# Side-chain swaps in an antibody Fv modelled against 4a-hydroxytetrahydrobiopterin dehydratase

Target, 4a-hydroxytetrahydrobiopterin dehydratase (residues unprefixed): MAELSKKECIPCKGGIPPMDREKANQMLNLVNNDWNLVESHHIERVWTFTNFENALEFVNEAGIICEEQNHHADFELGWGRVKAMIWTHKINGLTESDFILAAKFDEI

Starting Fv (heavy chain H: and light chain L:, each numbered sequentially): VH: EVQLVESGGGLVQPKGSLKLSCAASGFNFNVFSMNWVRQAPGKGLEWVARIKGELYGSVTYYADSVKDRFTISRDDSQSMLYLQMNNLKTEDTAMYYCVRANEIYWGQGTSVTVSS VL: DIQMTQSPASLSASVGETVTITCRASGNIGKDLAWFQQKQGKSPQLLVYNADSLVDGVPSRFSGSGSGTQYSLKINSLQPEDFGSYYCQHHENYSWTFGGGTKLEIK

Folding the sequences together gives this model.
């Protein structure tokens, strides 16, 4: 069972290296299979929905989670579709908090 | 985790009234539109009413069969959904389900029996 | 208003068989159709949305198809846990319309 979603995102202190590819792939196994690792830089997932309302409600819920965690994703919102992209800006790459946030989105 | 728990069902006489409740937890209630769906014994599913999330003005919609007799409402500070049922008829006898707009999450239902 | 006609009303099949349930809309619904499973005494559960999109965690032996006015849910290699009732559903703006249901019984 994935317990990652129950953790809290921790602020990143700059000056540490981003997660390497091997660790990122291990973390990817702890989130929904539809998340993809991009260039060892960010993770992304696409959700589809019946209509714009369901997509908008998803993005609003995801946005509230981002604000609660003080850890954020970029979103693309369209008719019946949301794409989320997550990375840690301070280090221009991935940290555990990126995967924690992804796991929380998986439970929306 | 998302949970929806209905309550307030029971036995009521025709032309009587009953108010159903649904307690929501595990998500930001004000973001989501909510629905009531009912199922008469041995019958199929019937949509009853919808209320939009508070963020979108809490606009309400009703099936023709219940229009002017039922009122859907929400209390976003308490994360509660309601269905006020007035002038009840025997054909309103059913299990009533609370359902979030994306249809993945359903409550367990609360039973309403309208009988003399 | 769109009407949904679901068939058959009941169906008996053996474990391992493939069954197909159909839903016909009174007008073109543009793949805005979902399928639900309801086991006895339980709440309905969403299986398929947008006619052919499978919900996470639903076994791959379930598949939806169709367009226009004609839609189907197919269950390959039927398992004992698959018996129960099945409903199609269409969204029309903010209202929902359900089919009459199909009761699937295991022989």
């Amino acid at each position: 069972m994935a317990e990652l979603s129950k953790k809290e995102c921790i602020p990143c202190k700059g000056g540490i290296p981003p997660m390497d590819r091997e660790k990122a792939n291990q973390m990817l196994n702890l989130v929904n299979n539809d998340w993809n690792l991009v260039e060892s830089h960010h993770i992304e997932r696409v959700w589809t929905f019946t209509n714009f309302e369901n997509a908008l409600e998803f993005v609003n819920e995801a946005g509230i989670i981002c604000e609660e965690q003080n850890h954020h994703a970029d979103f693309e919102l369209g008719w019946g579709r949301v794409k989320a992209m997550i990375w840690t800006h301070k280090i221009n790459g991935l940290t555990e908090s990126d995967f924690i946030l992804a796991a929380k989105f998986d439970e929306i | 985790e998302v949970q929806l728990v209905e309550s307030g069902g029971g036995l009521v006489q025709p032309k009587g009234s009953l108010k159903l409740s649904c307690a929501a937890s595990g998500f930001n209630f004000n973001v989501f539109s909510m629905n009531w769906v009912r199922q008469a014994p041995g019958k199929g599913l019937e949509w009853v009413a919808r209320i939009k999330g508070e963020l979108y003005g809490s606009v309400t919609y009703y099936a023709d069969s219940v229009k002017d007799r039922f009122t859907i409402s929400r209390d976003d500070s308490q994360s509660m959904l309601y269905l006020q049922m007035n002038n009840l008829k025997t054909e309103d006898t059913a299990m009533y389900y609370c359902v979030r707009a994306n249809e993945i999450y359903w409550g367990q239902g609360t039973s309403v029996t309208v009988s003399s | 208003d769109i009407q949904m006609t679901q068939s058959p009303a009941s169906l008996s099949a053996s474990v391992g068989e493939t069954v197909t349930i159909t839903c016909r809309a009174s007008g073109n619904i543009g793949k805005d159709l979902a399928w639900f499973q309801q086991k006895q005494g339980k709440s309905p559960q969403l299986l398929v949305y947008n006619a052919d999109s499978l919900v996470d965690g639903v076994p791959s032996r379930f598949s939806g198809s169709g367009s226009g006015t004609q839609y189907s849910l197919k269950i390959n290699s039927l398992q004992p846990e698959d018996f129960g009732s099945y409903y199609c559903q269409h969204h029309e703006n903010y209202s929902w319309t359900f089919g009459g249901g199909t009761k699937l019984e295991i022989k």

All structures and effects described here come from computation, and none has been measured experimentally.

## Step 1: H:Y105G

H:Tyr105, in CDR-H3, hydrogen-bonds to the backbone of target Ile108. Replacing it with glycine is predicted to be severely damaging. The Fv no longer adopts a reliable position on the target. Glycine gives up both the hydrogen bond and the ring, and its flexibility may also loosen the loop. The starting design remains the incumbent.

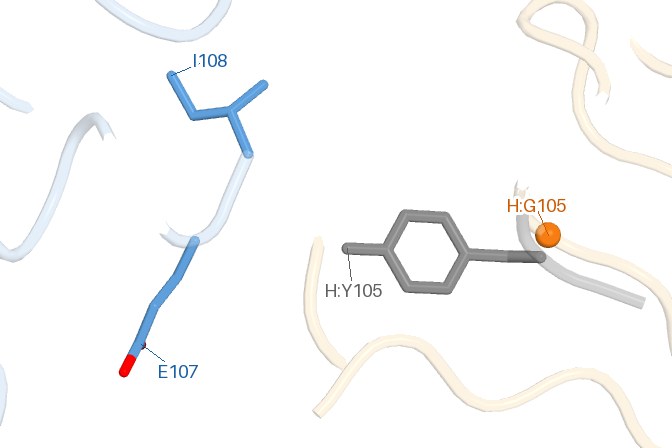
H:Y105G near target Glu107 and Ile108, with the old side chain gray, the new one orange and target residues blue. In every panel, a dashed line is a polar contact in that particular model; only those that persist from model to model count as bonds in the text.

## Step 2: H:N28I

In CDR-H1, H:Asn28 hydrogen-bonds to Glu61 through both backbone and side chain, and rests against Glu61 and Ile64 on a target helix. Isoleucine here is computed to be unfavorable and is dropped. The binding mode becomes uncertain, plausibly because a branched hydrocarbon offers the Glu61 carboxylate no hydrogen bond.

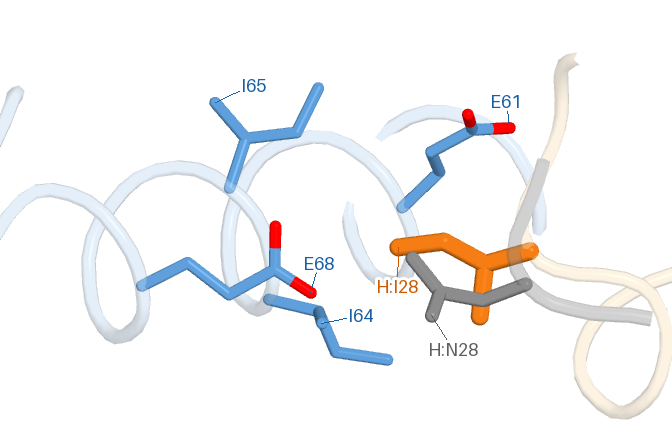
H:N28I with target Glu61, Ile64, Ile65 and Glu68.

## Step 3: H:F27R

Neighbouring H:Phe27 only grazes Glu61. With arginine in its place, the modelled interface deteriorates sharply, and the incumbent stands. No dependable arrangement emerges, and so slight a contact cannot explain the loss. Phenylalanine at this position commonly tucks inward to support CDR-H1, a role that a charged side chain would probably fill poorly.

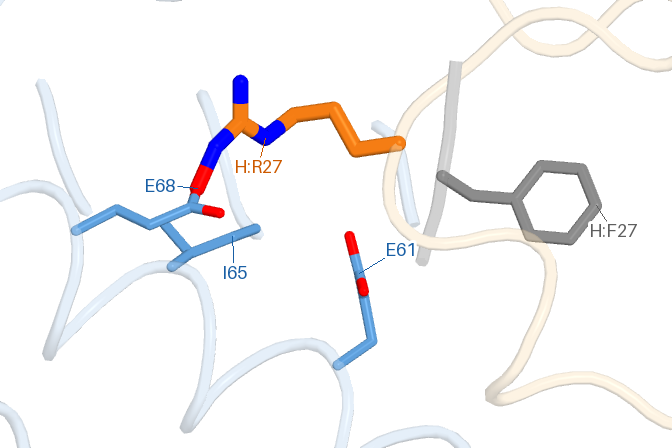
H:F27R with target Glu61, Ile65 and Glu68.

## Step 4: H:N28W

Tryptophan replaces H:Asn28, the residue lying against Glu61 and Ile64. The swap is predicted to be very harmful and is discarded. The complex cannot be placed with confidence. Although the indole can donate a hydrogen bond, it may be too bulky to sit against the helix.

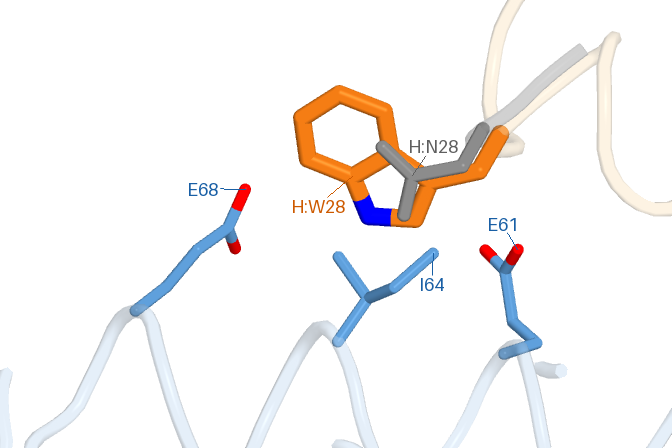
H:N28W with target Glu61, Ile64 and Glu68.

## Step 5: H:S33H

H:Ser33, in CDR-H1, hydrogen-bonds to Glu53 and Glu57, and its backbone also bonds to Glu57. With histidine, the modelled interaction gets weaker, so serine stays. The model yields no trustworthy contacts, but an imidazole may crowd a space that accommodates a small hydroxyl.

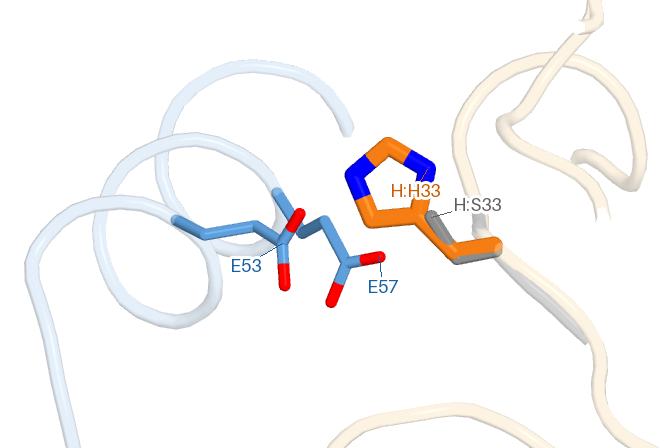
H:S33H with target Glu53 and Glu57.

## Step 6: H:N28H

Histidine is tried in place of H:Asn28, which bonds to Glu61 and touches Ile64. It is predicted to be advantageous, and this design becomes the incumbent. H:His28 preserves the asparagine's contacts and also reaches Glu68, further along the helix, with packing and a hydrogen bond. Taken with isoleucine and tryptophan, this suggests a site suited to a medium-sized polar donor that can span the glutamates.

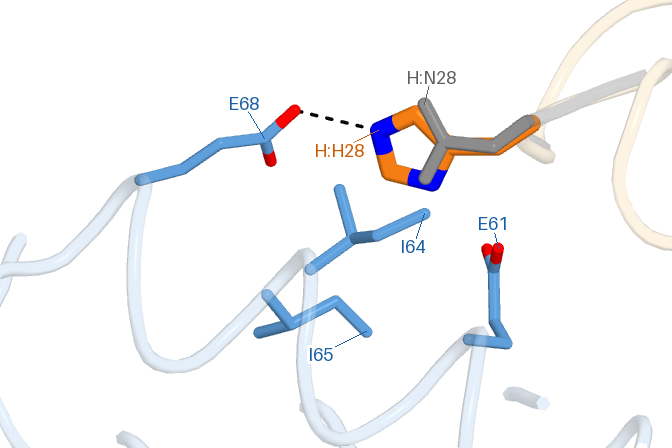
H:N28H with target Glu61, Ile64, Ile65 and Glu68.

## Step 7: H:S33P

This swap puts proline at H:Ser33, the hydrogen-bond partner of Glu53 and Glu57. It is computed to be strongly unfavorable and is rejected. No convincing docking remains. Proline has neither a hydroxyl nor a backbone NH, so it probably forfeits both ways of engaging the carboxylates while also constraining the loop.

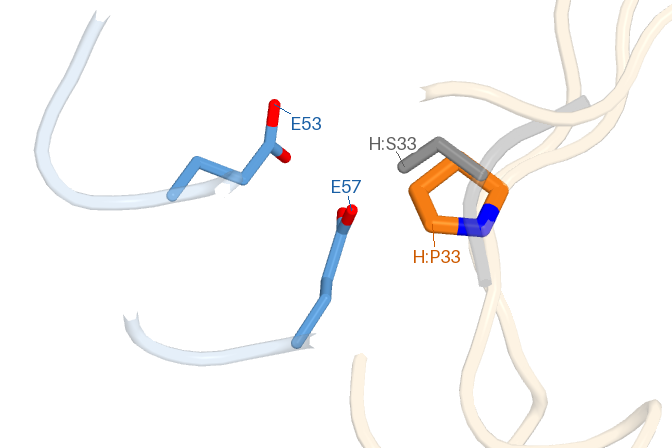
H:S33P with target Glu53 and Glu57.

## Step 8: L:S95L

L:Ser95, in CDR-L3, has no lasting contact with the target. Leucine is predicted to be tolerated but brings no gain, leaving the incumbent unchanged. The new side chain also stays clear of the target, which likely explains the indifference.

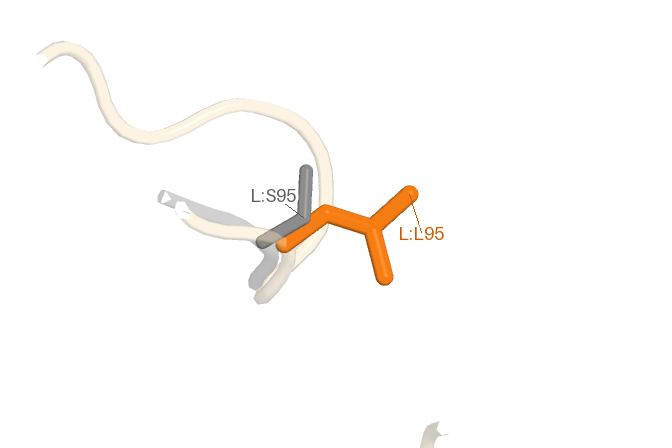
L:S95L, with no target residue near enough to draw.

## Step 9: H:N30G

H:Asn30 lies among the contacting residues of CDR-H1 but does not consistently touch the target. Glycine leaves the modelled interaction essentially unchanged and is not adopted. It makes no contact either, and the loop apparently manages without this side chain.

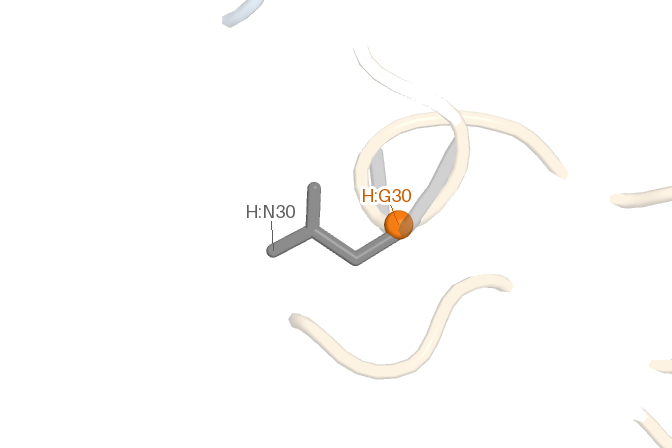
H:N30G, with no target residue near enough to draw.

## Step 10: H:Y56M

H:Tyr56, in CDR-H2, leans on Leu56 and Glu57 and hydrogen-bonds to Asn60. Methionine is computed to be about neutral, and tyrosine is retained. H:Met56 merely brushes Leu56, and H:Leu55 loses its packing against Asn60, while H:Lys52 gains a salt bridge to Glu53. That charge pair may offset the losses.

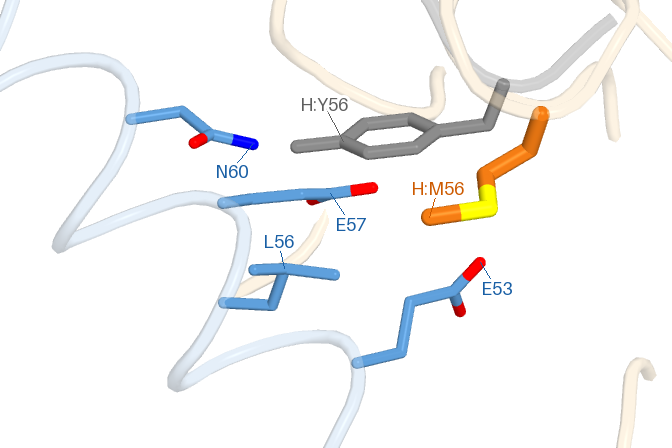
H:Y56M with target Glu53, Leu56, Glu57 and Asn60.

## Step 11: L:Y49F

Framework residue L:Tyr49 hydrogen-bonds to the backbone and side chain of Thr48 and lies against Thr48 and Phe49. Removing its hydroxyl is predicted to be harmless, though not enough to displace the incumbent. L:Phe49 keeps the packing without the hydrogen bonds, suggesting that the ring matters more than its polar tip.

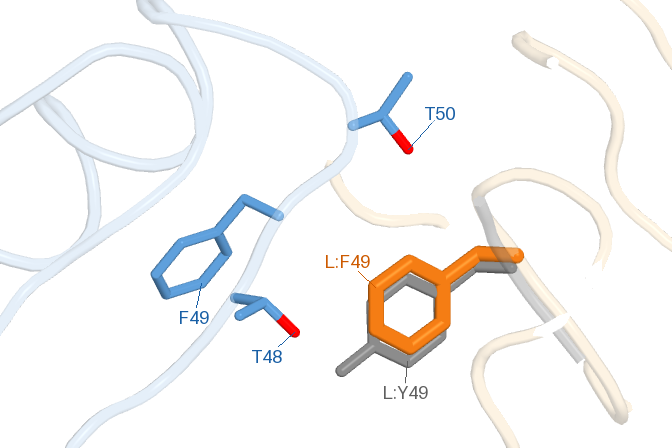
L:Y49F with target Thr48, Phe49 and Thr50.

## Step 12: H:S33F

Phenylalanine takes the place of H:Ser33 and its bonds to Glu53 and Glu57. The modelled interface deteriorates greatly, and the swap is set aside. H:Phe33 retains the backbone bond to Glu57 and presses against both glutamates, but the side-chain hydrogen bonds are gone. Covering carboxylates with a nonpolar ring probably strips away water without supplying a replacement partner.

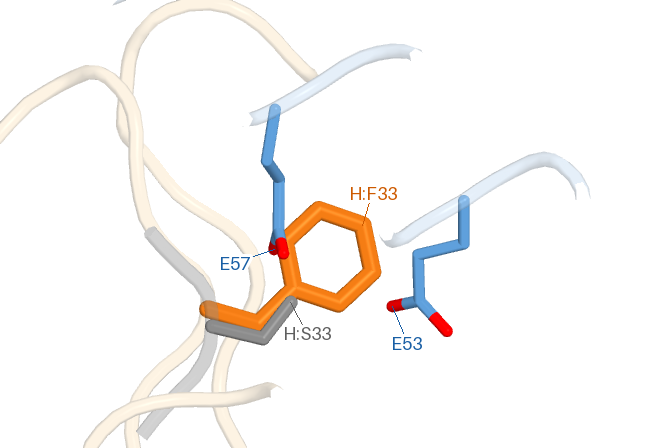
H:S33F with target Glu53 and Glu57.

## Step 13: L:E92K

L:Glu92, in CDR-L3, makes no persistent target contact, and lysine reverses its charge. The modelled interaction gets stronger, giving a new incumbent that carries both H:N28H and L:E92K. L:Lys92 forms no stable contact either, so direct interactions do not explain the gain. Longer-range attraction to the glutamate-rich target surface is one possibility.

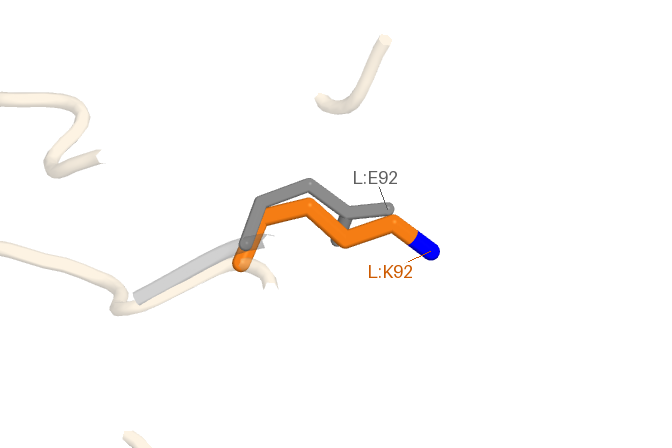
L:E92K, with no target residue near enough to draw.

## Step 14: L:H91F

The adjacent L:His91 sits against Thr50 in a target loop. Phenylalanine makes no appreciable predicted difference, so histidine stays. L:Phe91 loses the Thr50 contact and only skims Asn51, which implies that this packing contributes little.

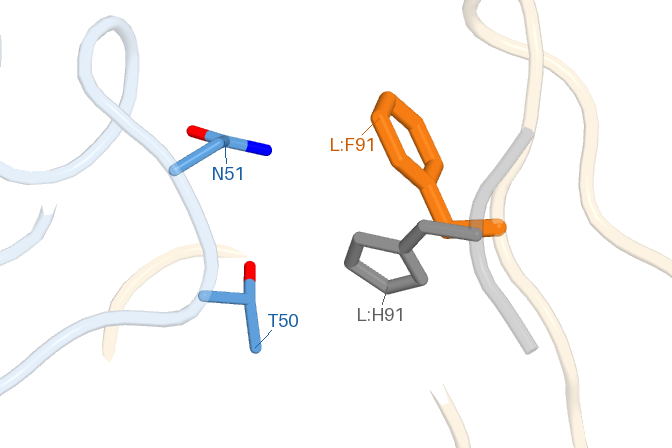
L:H91F with target Thr50 and Asn51.

## Step 15: H:S33N

In the current incumbent, H:Ser33 bonds to Glu57 through its backbone and hydroxyl. Asparagine is predicted to be harmful and is not kept. Yet H:Asn33 holds those bonds and adds one to Glu53. H:Lys52 also gains a salt bridge to Glu53, while L:Tyr94 loses its packing on that residue. Polarity alone seems insufficient: every replacement tried here is larger than serine, and even this modest increase may disturb the fit around Glu53.

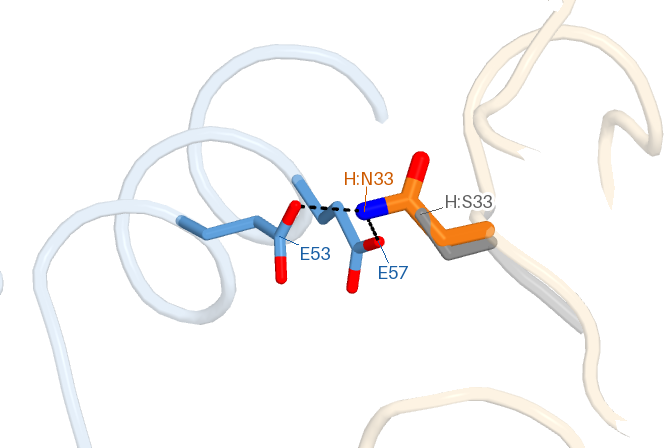
H:S33N with target Glu53 and Glu57.

## Step 16: L:D56W

L:Asp56, in CDR-L2, forms a salt bridge with Arg45 and a hydrogen bond with Asn32, while lying near the like-charged Asp34. Tryptophan is computed to be unfavorable, and the incumbent holds. L:Trp56 rests on Asn32 and Asn33; elsewhere, H:Lys52 again pairs with Glu53 and L:Tyr94 loses contact with it. The added packing and relief from Asp34 apparently fail to repay the lost polar bonds.

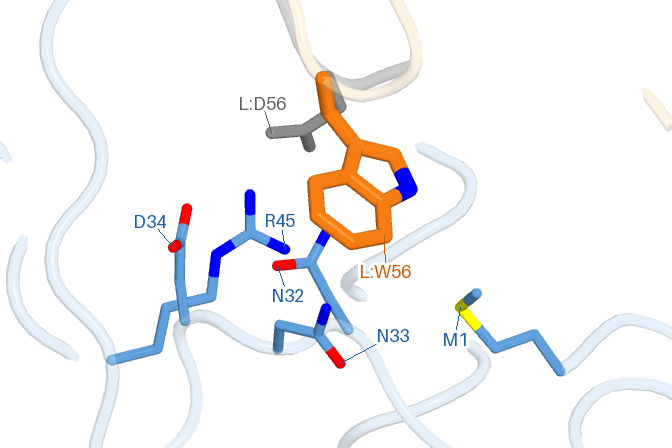
L:D56W with target Met1, Asn32, Asn33, Asp34 and Arg45.

## Final design and what the target favors

The best design combines H:N28H and L:E92K. Its predicted interaction is much stronger than that of the starting Fv, and its interface is modelled with moderate confidence.

Final sequence: VH: EVQLVESGGGLVQPKGSLKLSCAASGFHFNVFSMNWVRQAPGKGLEWVARIKGELYGSVTYYADSVKDRFTISRDDSQSMLYLQMNNLKTEDTAMYYCVRANEIYWGQGTSVTVSS VL: DIQMTQSPASLSASVGETVTITCRASGNIGKDLAWFQQKQGKSPQLLVYNADSLVDGVPSRFSGSGSGTQYSLKINSLQPEDFGSYYCQHHKNYSWTFGGGTKLEIK

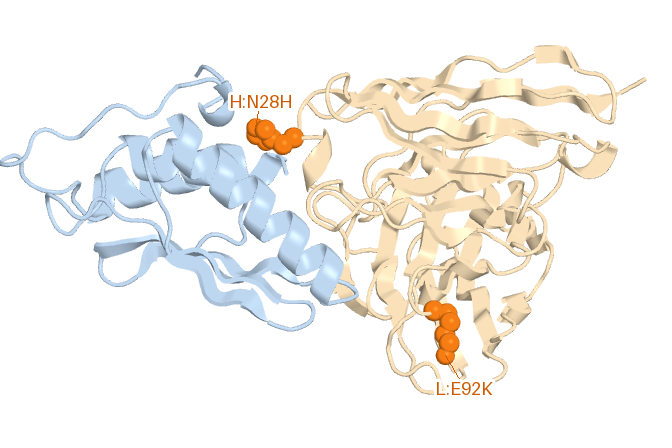
The final complex, with the target pale blue, the binder pale orange and side chains that differ from the start as orange spheres.

The predictions favor well-sized hydrogen-bond donors along the acidic helical face running from Glu53 to Glu68. Histidine at H:28 engages Glu61 and Glu68, and serine at H:33, preferred over every alternative tried, engages Glu57. H:Val31 and H:Phe32 lie against the same helix and H:Arg50 pairs with Glu53, although these were not varied. Lysine is favored over glutamate at L:92 despite making no steady contact.

Elsewhere, the models favor keeping H:Tyr105 at the backbone of Glu107 and Ile108, aspartate at L:56 opposite Arg45, and H:Phe27 as a probable loop support. Either tyrosine or phenylalanine serves at L:49 against Thr48, and H:30, H:56, L:91 and L:95 each accept the swap tried without gain.

The predictions argue against nonpolar or oversized side chains facing the glutamates, proline at H:33, glycine at H:105, and trading the Arg45 salt bridge for aromatic bulk. Extra hydrogen bonds are not enough in themselves: the side chain that supplies them also appears to need the right size for its site.